Designing an antibody Fv against a Polaromonas MerR family regulator

The surface covered by this antibody was a mixture of acidic and hydrophobic side chains, spread over a helical stretch and the loop-rich segment that follows it. The target was a MerR family transcriptional regulator from an unclassified Polaromonas, possibly just one domain of it. All structures and binding outcomes here came from computation, not measurement.

Target sequence: MSTNFILTEITGLILEEETELSLADLCRACSAQTDWIVELVNEGVLVPADEAFASPPEQWRFTGVHMQRAKVALRLQNDLGVNLAGAALALDLLDELETLRERLHRLEGR

Starting Fv: VH: EVQLQQSGAELVRPGALVKLSCKASGFSSRSRFSHWVKQRPEQGLELIGWIDPRDQEAIYDPKFQDKASITADTSSNTAYLQLSSLTSEDTAVYYCARADNDKNMYWGQGTTLTVSS VL: DIKMTQSPSSMSASLGESVTITCKASRDILKILSWYQQKPWKSPKTLIYYANKLVDGVPSRFSGSGSGQDYSLTISSLESDDTATYYCLQHYTSVYTFGSGTKLELK

Predicted structure:
């Protein structure tokens, strides 16, 4: 019986893509305060799963993509001194760049 | 065509127990939390509580913790509000509400509860 | 527990005027505030979320503003259909709280 197989499934891409993270889970994963995650949401850095815009933060659900965005926002603030509004703008620009790169790769036949 | 359909009006005596229902249809598969809100005549809205049907965990406003019991049945997409030891203070319209992925909170039509001696 | 102080409790205004309704929270709620409209004999309807974001399908004459503890809803160019009671809701905490409501009547 392989303990490594079970651990790989638990820690692998399946957990990241299939798991819904609560606010508490996200705070733990990012080592961040609750109010900081709430500010990410009200600034538009994170758009939680369905229900969030009309419900208490305890009902919010996040994915691994949201966790990675939160970690990037934290690094922008901590390493570069960017305020939260600036981090939001930076992330929007990074999203647009990735979109444009993907379109260019398609047009180039790669 | 998102819809919340609540059970009909109730006329009950003081001290009785009543169970109100709210059936959801047309919501996205990721929508799940049900909320219950009380509105007494000519008064404002007050939260009773809400429930996560996946683990049957309910959160209550402390004012209602000994008055209300919120449950849900995922197989029928129906949430329930049970009110016990009814008094005239429980005479109100009771709304259920549930959010969906279009950035809106949907409300049921309301259930009128009248507690009369 | 967060107290919401909404004012005024009622108001009258003429068609085409602008009105402003205010809510004050007992503590910072980080813009986790919504505005609801409830017409007579009907259930509430969401107008604004996160203090200033308009729900799709709501007319742009409704606008929200504020941060910290102080929030407002402005209705410009009033129409007869705007006769209703308006509520703020803080949903920053799991036991969320409504304002007491503002009844708007048109002259």
């Amino acid at each position: 019986m392989s303990t490594n197989f079970i651990l790989t499934e638990i820690t692998g891409l399946i957990l990241e893509e299939e798991t819904e993270l609560s606010l508490a889970d996200l705070c733990r994963a990012c080592s961040a305060q609750t109010d900081w995650i709430v500010e990410l949401v009200n600034e538009g850095v994170l758009v939680p799963a369905d229900e969030a815009f009309a419900s208490p933060p305890e009902q919010w659900r996040f994915t691994g993509v949201h966790m990675q965005r939160a970690k990037v926002a934290l690094r922008l603030q901590n390493d570069l001194g960017v305020n939260l509004a600036g981090a939001a703008l930076a992330l929007d620009l990074l999203d647009e760049l990735e979109t444009l790169r993907e379109r260019l790769h398609r047009l180039e036949g790669r | 065509e998102v819809q919340l359909q609540q059970s009909g009006a109730e006329l009950v005596r003081p001290g009785a127990l009543v169970k109100l229902s709210c059936k959801a249809s047309g919501f996205s598969s990721r929508s799940r939390f049900s909320h219950w809100v009380k509105q007494r005549p000519e008064q404002g809205l007050e939260l009773i509580g809400w429930i996560d049907p996946r683990d049957q965990e309910a959160i209550y406003d402390p004012k209602f913790q000994d008055k209300a019991s919120i449950t849900a049945d995922t197989s029928s997409n129906t949430a329930y509000l049970q009110l016990s030891s009814l008094t005239s203070e429980d005479t109100a319209v009771y709304y259920c509400a549930r959010a969906d992925n279009d950035k809106n909170m949907y409300w049921g039509q309301g259930t009128t509860l009248t507690v009369s001696s | 527990d967060i107290k919401m102080t909404q004012s005024p409790s009622s108001m009258s205004a003429s068609l085409g005027e602008s009105v402003t309704i205010t809510c004050k929270a007992s503590r910072d709620i980080l813009k986790i505030l919504s505005w609801y409209q409830q017409k007579p004999w009907k259930s509430p309807k969401t107008l604004i979320y996160y203090a200033n974001k308009l729900v799709d399908g709501v007319p742009s004459r409704f606008s929200g503003s504020g941060s910290g503890q102080d929030y407002s809803l402005t209705i410009s160019s009033l129409e007869s259909d705007d006769t209703a009671t308006y509520y703020c809701l803080q949903h920053y905490t799991s036991v969320y709280t409504f304002g007491s409501g503002t009844k708007l009547e048109l002259k």

Residues are numbered sequentially along each chain. Binder residues are marked heavy or light, and all others belong to the target. At the start, the light chain covered the helix from D35 to N42, the heavy chain faced D50, E51, Q59 and R61, and both touched F53 and A54. Each step was made on the working design, the best so far, and compared with it.

Step 1. Heavy F33Y in CDR-H1 and heavy K103Q in CDR-H3 left predicted binding essentially unchanged. The tyrosine stayed against E51 and Q59, trading a backbone hydrogen bond to E51 for a hydrogen bond to R61. The glutamine lay against F53 as the lysine had. This looked like an even exchange, and neither substitution was kept.

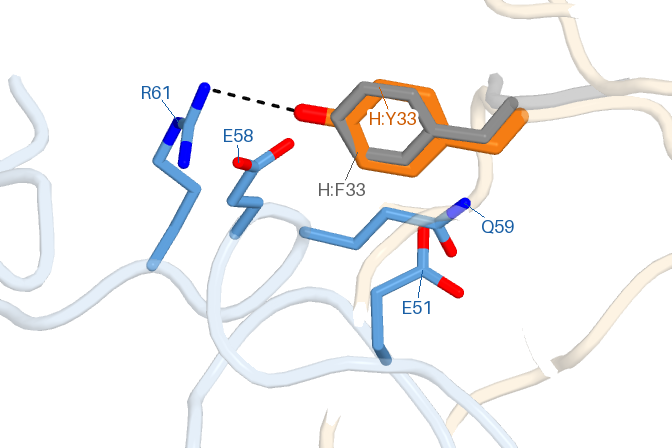
Heavy F33Y near target E51, Q59 and R61, with the old side chain in gray, the new one in orange and target residues in blue. Dashes in these pictures mark polar contacts in a single prediction; the discussion ignores those that don't recur across predictions.

Step 2. With heavy R30H and S31N in CDR-H1, light K31Y in CDR-L1 and light T93E in CDR-L3, the design ranked about the same. The heavy positions let go of D50 and E51. Light 31, previously resting on N42, now lay against both V38 and N42 and hydrogen-bonded to their backbones, while light 93 still only grazed P56. Gains and losses may have cancelled, and the working design stood.

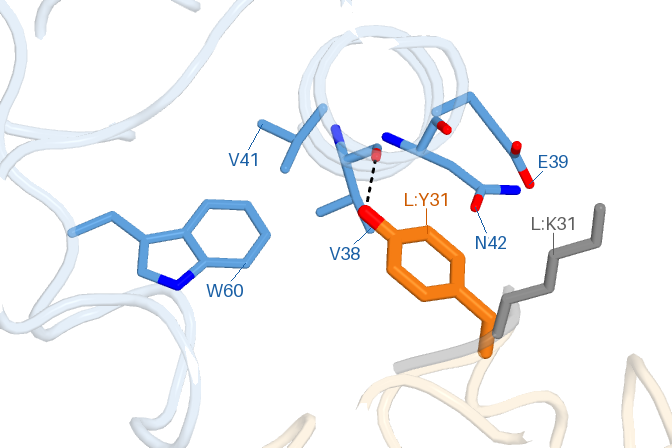
Light K31Y beside target V38 and N42.

Step 3. Light L30E, in CDR-L1, was predicted to bind worse. The leucine had covered D35, V38 and E39. Glutamate kept the backbone hydrogen bond to N42, but gave up that packing and put a negative charge near D35. Repulsion and lost packing probably both contributed, and the leucine stayed.

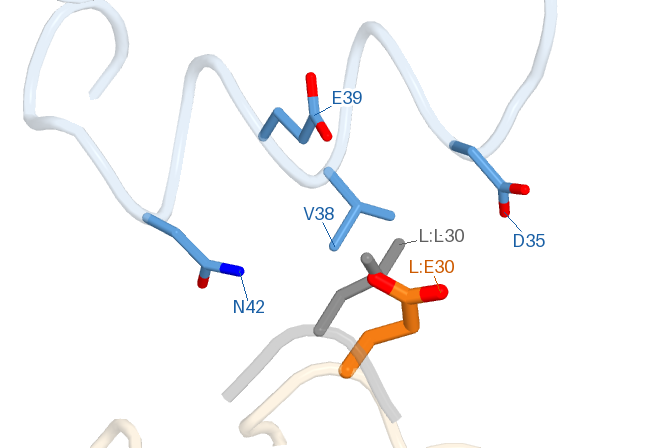
Light L30E with target D35, V38, E39 and N42.

Step 4. Heavy R30G together with light Y49R, a framework substitution, was predicted to diminish binding sharply. The original side chains had rested on D50 and F53 respectively, and the variant could not be placed reliably on the target. Glycine may have loosened CDR-H1, or arginine may have been a poor partner for F53. Both were discarded.

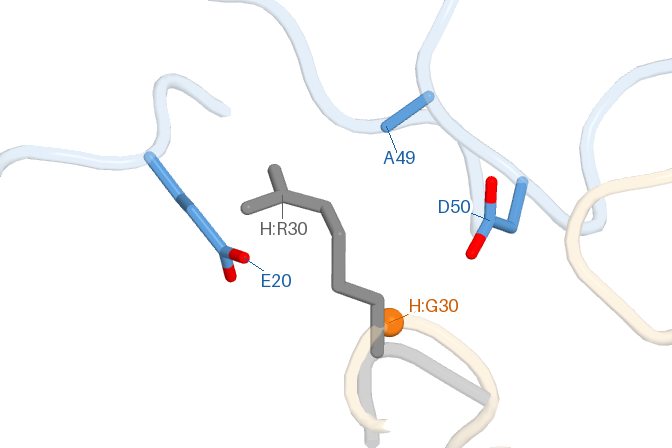
Heavy R30G near target A49 and D50, with the variant laid onto the earlier design's pose.

Step 5. The pair light L30V and light Y92I, in CDR-L1 and CDR-L3, ranked far worse. Both original residues had touched D35 and V38, the tyrosine hydrogen-bonding to D35. No dependable binding mode emerged, perhaps because the shorter side chains weakened the same patch and isoleucine has no hydroxyl to offer. Neither was retained.

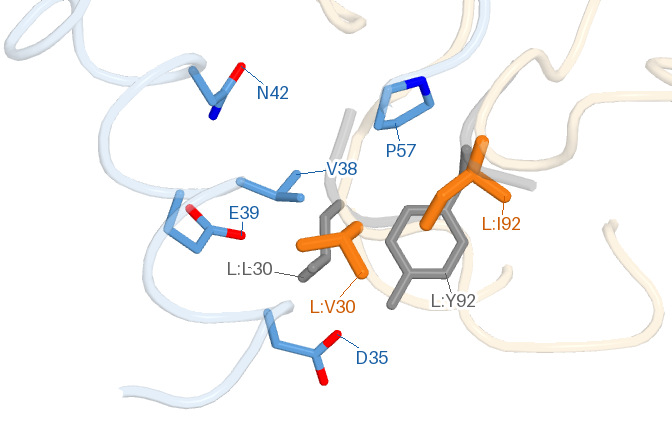
Light L30V and Y92I with target D35, V38 and E39.

Step 6. Predicted binding was reduced by the combination of heavy R30N, heavy N104F in CDR-H3, light K31T and light Y49H. Heavy 30 largely withdrew from D50, and heavy 104 remained at the fringe of F53. The threonine hydrogen-bonded to N42, and the histidine still met F53. Elsewhere heavy R32 gained a salt bridge to D50, while heavy W50 left E58 and heavy N101 left D50. No single cause stood out, and the set was dropped.

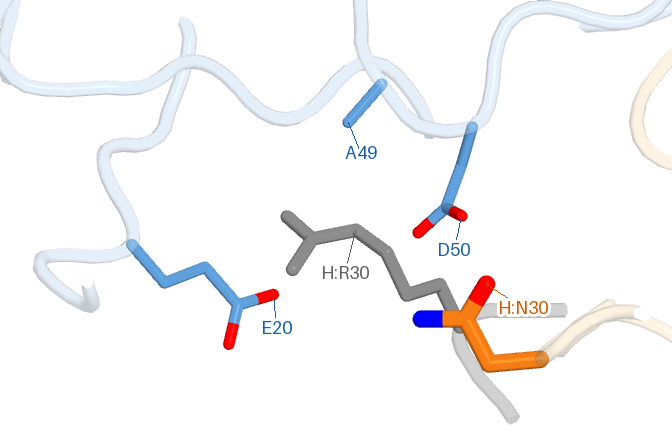
Heavy R30N near target A49 and D50.

Step 7. Light Y49L on its own was expected to reduce affinity. Leucine kept the tyrosine's contact with F53 and even added A54, so the contacts alone did not explain the loss. A broad aromatic face may suit F53 better than a branched aliphatic group. The tyrosine remained.

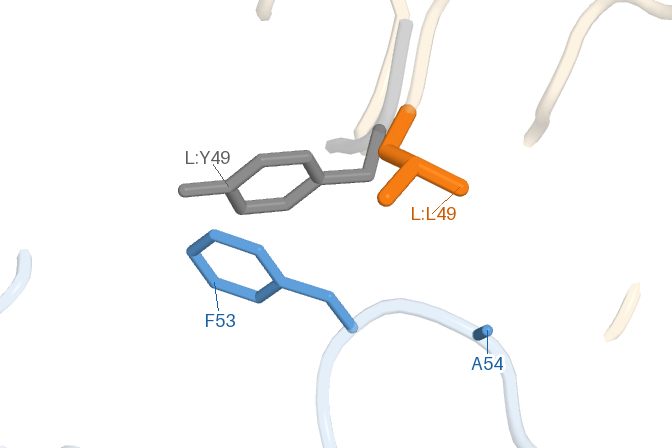
Light Y49L beside target F53 and A54.

Step 8. Heavy N101K and N104K, both in CDR-H3, made no appreciable difference to predicted binding. Position 101 went from lying against D50 to brushing E51, and position 104 stayed marginal to F53. Neither lysine formed a salt bridge, suggesting that positive charge merely near an acidic surface was not enough. They were not carried forward.

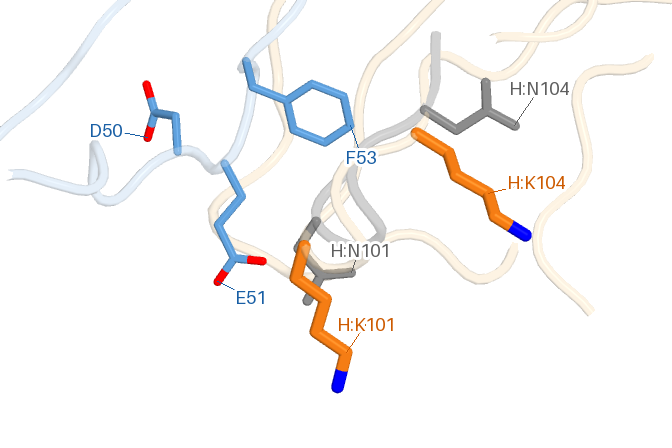
Heavy N101K and N104K near target D50, E51 and F53.

Step 9. Light I32L, in CDR-L1, improved predicted binding. Isoleucine had sat against V38 and W60, and leucine held both while also reaching P57. The two side chains are isomers, so moving the branch one carbon outward probably gave a better fit to this hydrophobic patch. This became the working design.

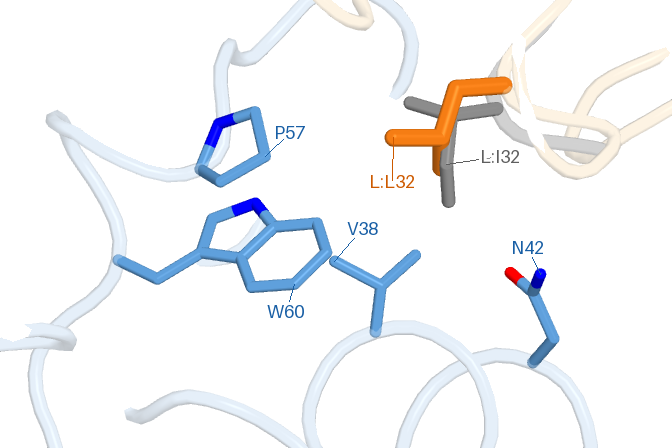
Light I32L among target V38, P57 and W60.

Step 10. After light L30R and light Y50R, the latter in CDR-L2, predicted binding was about level. Arginine at 30 lost the leucine's contact with V38 but formed salt bridges to D35 and E39. Arginine at 50 stayed on V41 and paired with E51. Exposed salt bridges often barely repay the cost of shedding water, which may be why they brought no net gain. The working design was unaltered.

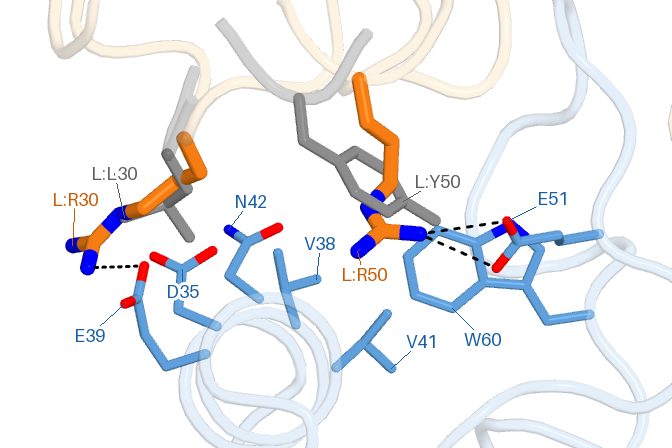
Light L30R and Y50R with target D35, E39, V41 and E51.

Step 11. Heavy A99R and K103Q in CDR-H3, combined with light L30I and light Y96G in CDR-L3, were predicted to bind much worse. The original residues had lain, in that order, at the edge of E51, on F53, on D35 and V38, and on P56. The variant found no convincing pose. Crowding by arginine or a gap left by glycine was plausible, whereas heavy K103Q had been tolerated in step 1. All were set aside.

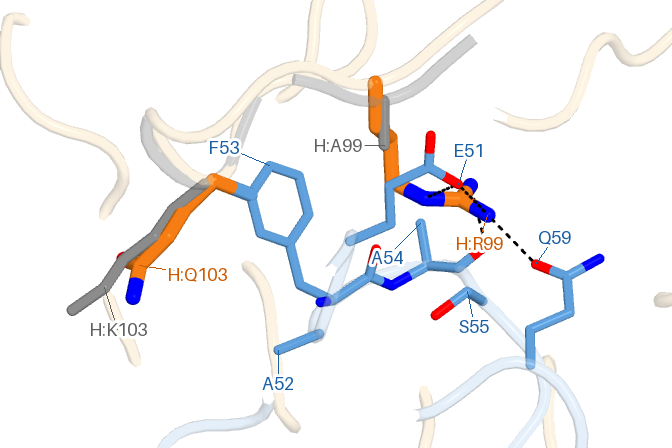
Heavy A99R and K103Q near target E51, F53 and A54.

Step 12. Heavy H35T in CDR-H1, W50Y in CDR-H2 and K103L, together with light H91F in CDR-L3, lowered the ranking steeply. Heavy H35 had been skimming Q59, heavy W50 had covered E58 and Q59, and heavy K103 had touched F53. Light H91 had met A54 and hydrogen-bonded to the S55 backbone. With the variant's placement uncertain, the cause could not be traced, though so many changes around one target segment may have spoiled the fit. None was adopted.

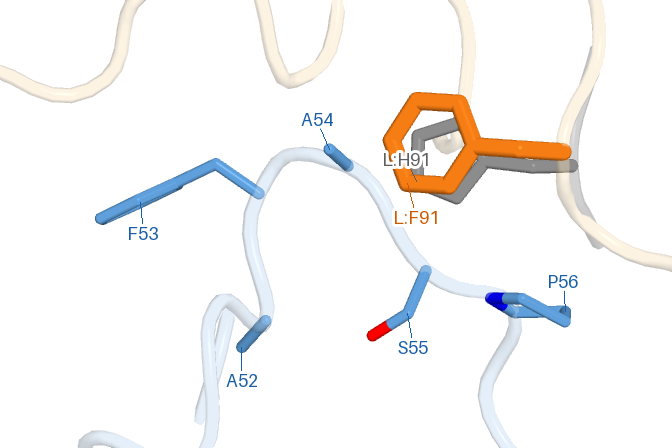
Light H91F beside target A54, S55 and P56.

Step 13. Heavy F33V was predicted to diminish binding. Valine still touched Q59, as phenylalanine had, but the neighboring heavy R32 lost its salt bridge to E20 and moved away from the like-charged R61. Since tyrosine had been tolerated here, a ring may have helped to cover Q59 or to support the loop. Phenylalanine was retained.

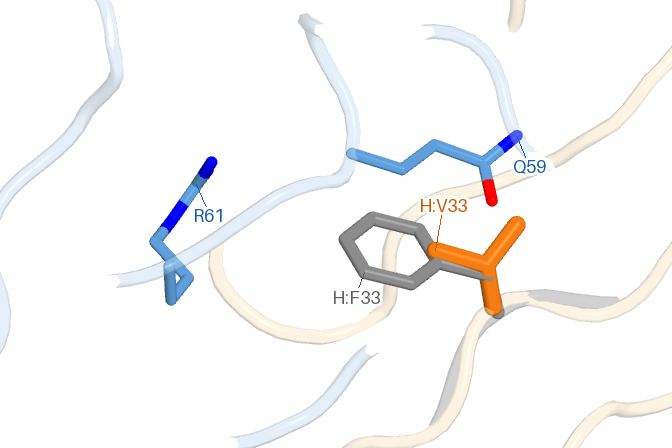
Heavy F33V with target Q59 and R61.

Step 14. Light S34A in CDR-L1, Y49F, Y50V and L89P in CDR-L3 together left the ranking much where it was. Position 34 lost a faint contact with A54, and position 89 stayed clear of the target. Phenylalanine at 49 kept F53, suggesting that the tyrosine hydroxyl was dispensable, while position 50 switched from V41 to F53. Light H91 also released S55. The set was not taken forward.

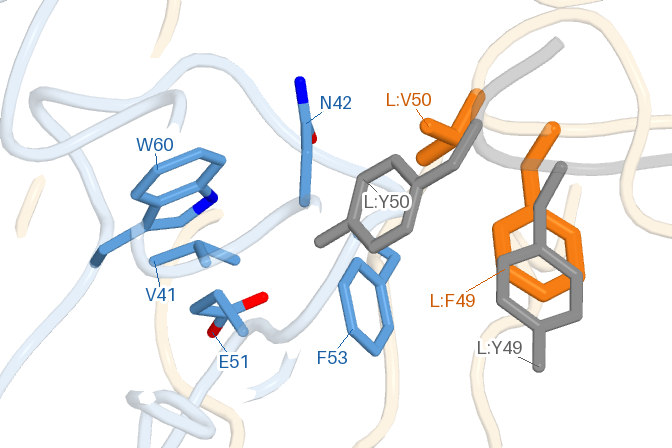
Light Y50V and Y49F near target V41 and F53.

Step 15. Heavy M105Q in CDR-H3, paired with light Y50F, was expected to enhance affinity. Glutamine loosened the methionine's contact with A54. At light 50, where tyrosine had been touching only V41, phenylalanine also reached F53 and W60. Losing the hydroxyl may have let the ring settle among these hydrophobic residues, although the two substitutions were never tested apart. Both entered the working design.

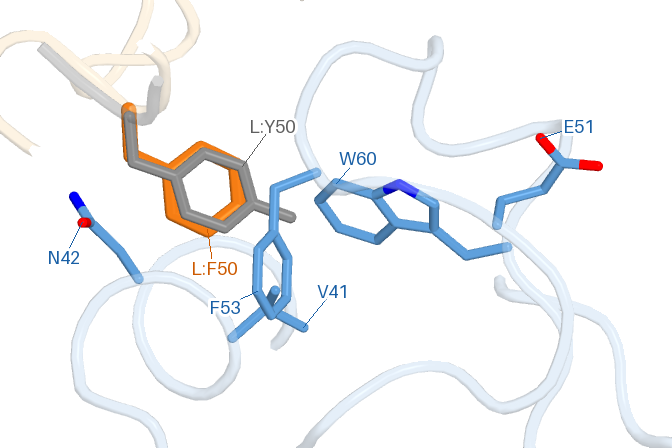
Light Y50F among target V41, F53 and W60.

Step 16. Heavy A99N and N104T, with light H91V and Y96Q, were predicted to boost binding. Where alanine had simply touched A52, asparagine lay against E51 and hydrogen-bonded to S55 and to the backbone of E51 and F53. Heavy 104 remained peripheral. Valine gave up the histidine's hydrogen bonds to the F53 and S55 backbone but stayed against S55 and P56, and glutamine preserved the contact with P56. Heavy R32 exchanged its salt bridge with E20 for one with E51, and light F50 left F53. The asparagine may have taken over the histidine's role of holding the target backbone, but the gain belonged to the whole set, which was kept.

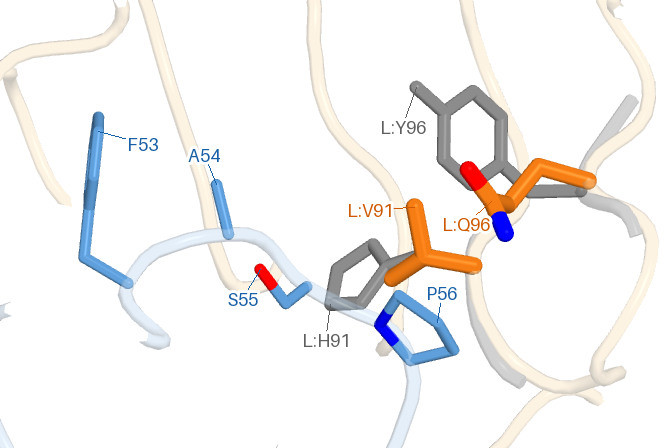
Light H91V and Y96Q beside target F53, S55 and P56.

That design was the best overall. It carried heavy A99N, N104T and M105Q, and light I32L, Y50F, H91V and Y96Q. It ranked far better than the start, with a confidently predicted interface.

Final Fv: VH: EVQLQQSGAELVRPGALVKLSCKASGFSSRSRFSHWVKQRPEQGLELIGWIDPRDQEAIYDPKFQDKASITADTSSNTAYLQLSSLTSEDTAVYYCARNDNDKTQYWGQGTTLTVSS VL: DIKMTQSPSSMSASLGESVTITCKASRDILKLLSWYQQKPWKSPKTLIYFANKLVDGVPSRFSGSGSGQDYSLTISSLESDDTATYYCLQVYTSVQTFGSGTKLELK

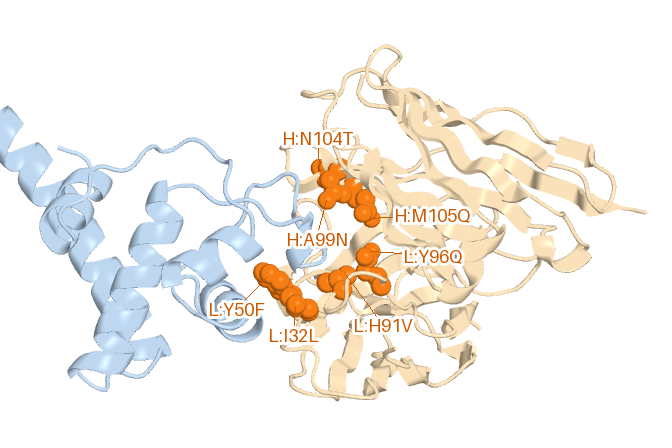
The whole final complex, with the target in pale blue, the binder in pale orange and side chains that differ from the start as orange spheres.

So what did this target want? The predictions favored well-fitted hydrophobic side chains over V38, V41, P57 and W60: leucine at light 32, the only gain isolated to one substitution, and probably phenylalanine at light 50. They also favored tyrosine or phenylalanine at light 49 against F53, and an aromatic ring at heavy 33 against Q59. Along the loop from E51 to P56, the preferred combination had a small hydrogen-bonding amide at heavy 99 and a compact valine at light 91.

Around this core, the best model retained light L30 and Y92 at D35, heavy W50 over E58 and Q59, and salt bridges from heavy R32 to E51 and heavy D52 to R61, though their individual worth was not established. The predictions argued against an acid at light 30, against leucine at light 49 or valine at heavy 33, and against shortening light 30 and 92 together. Adding positive charge, for all the acidity of this surface, brought no predicted gain.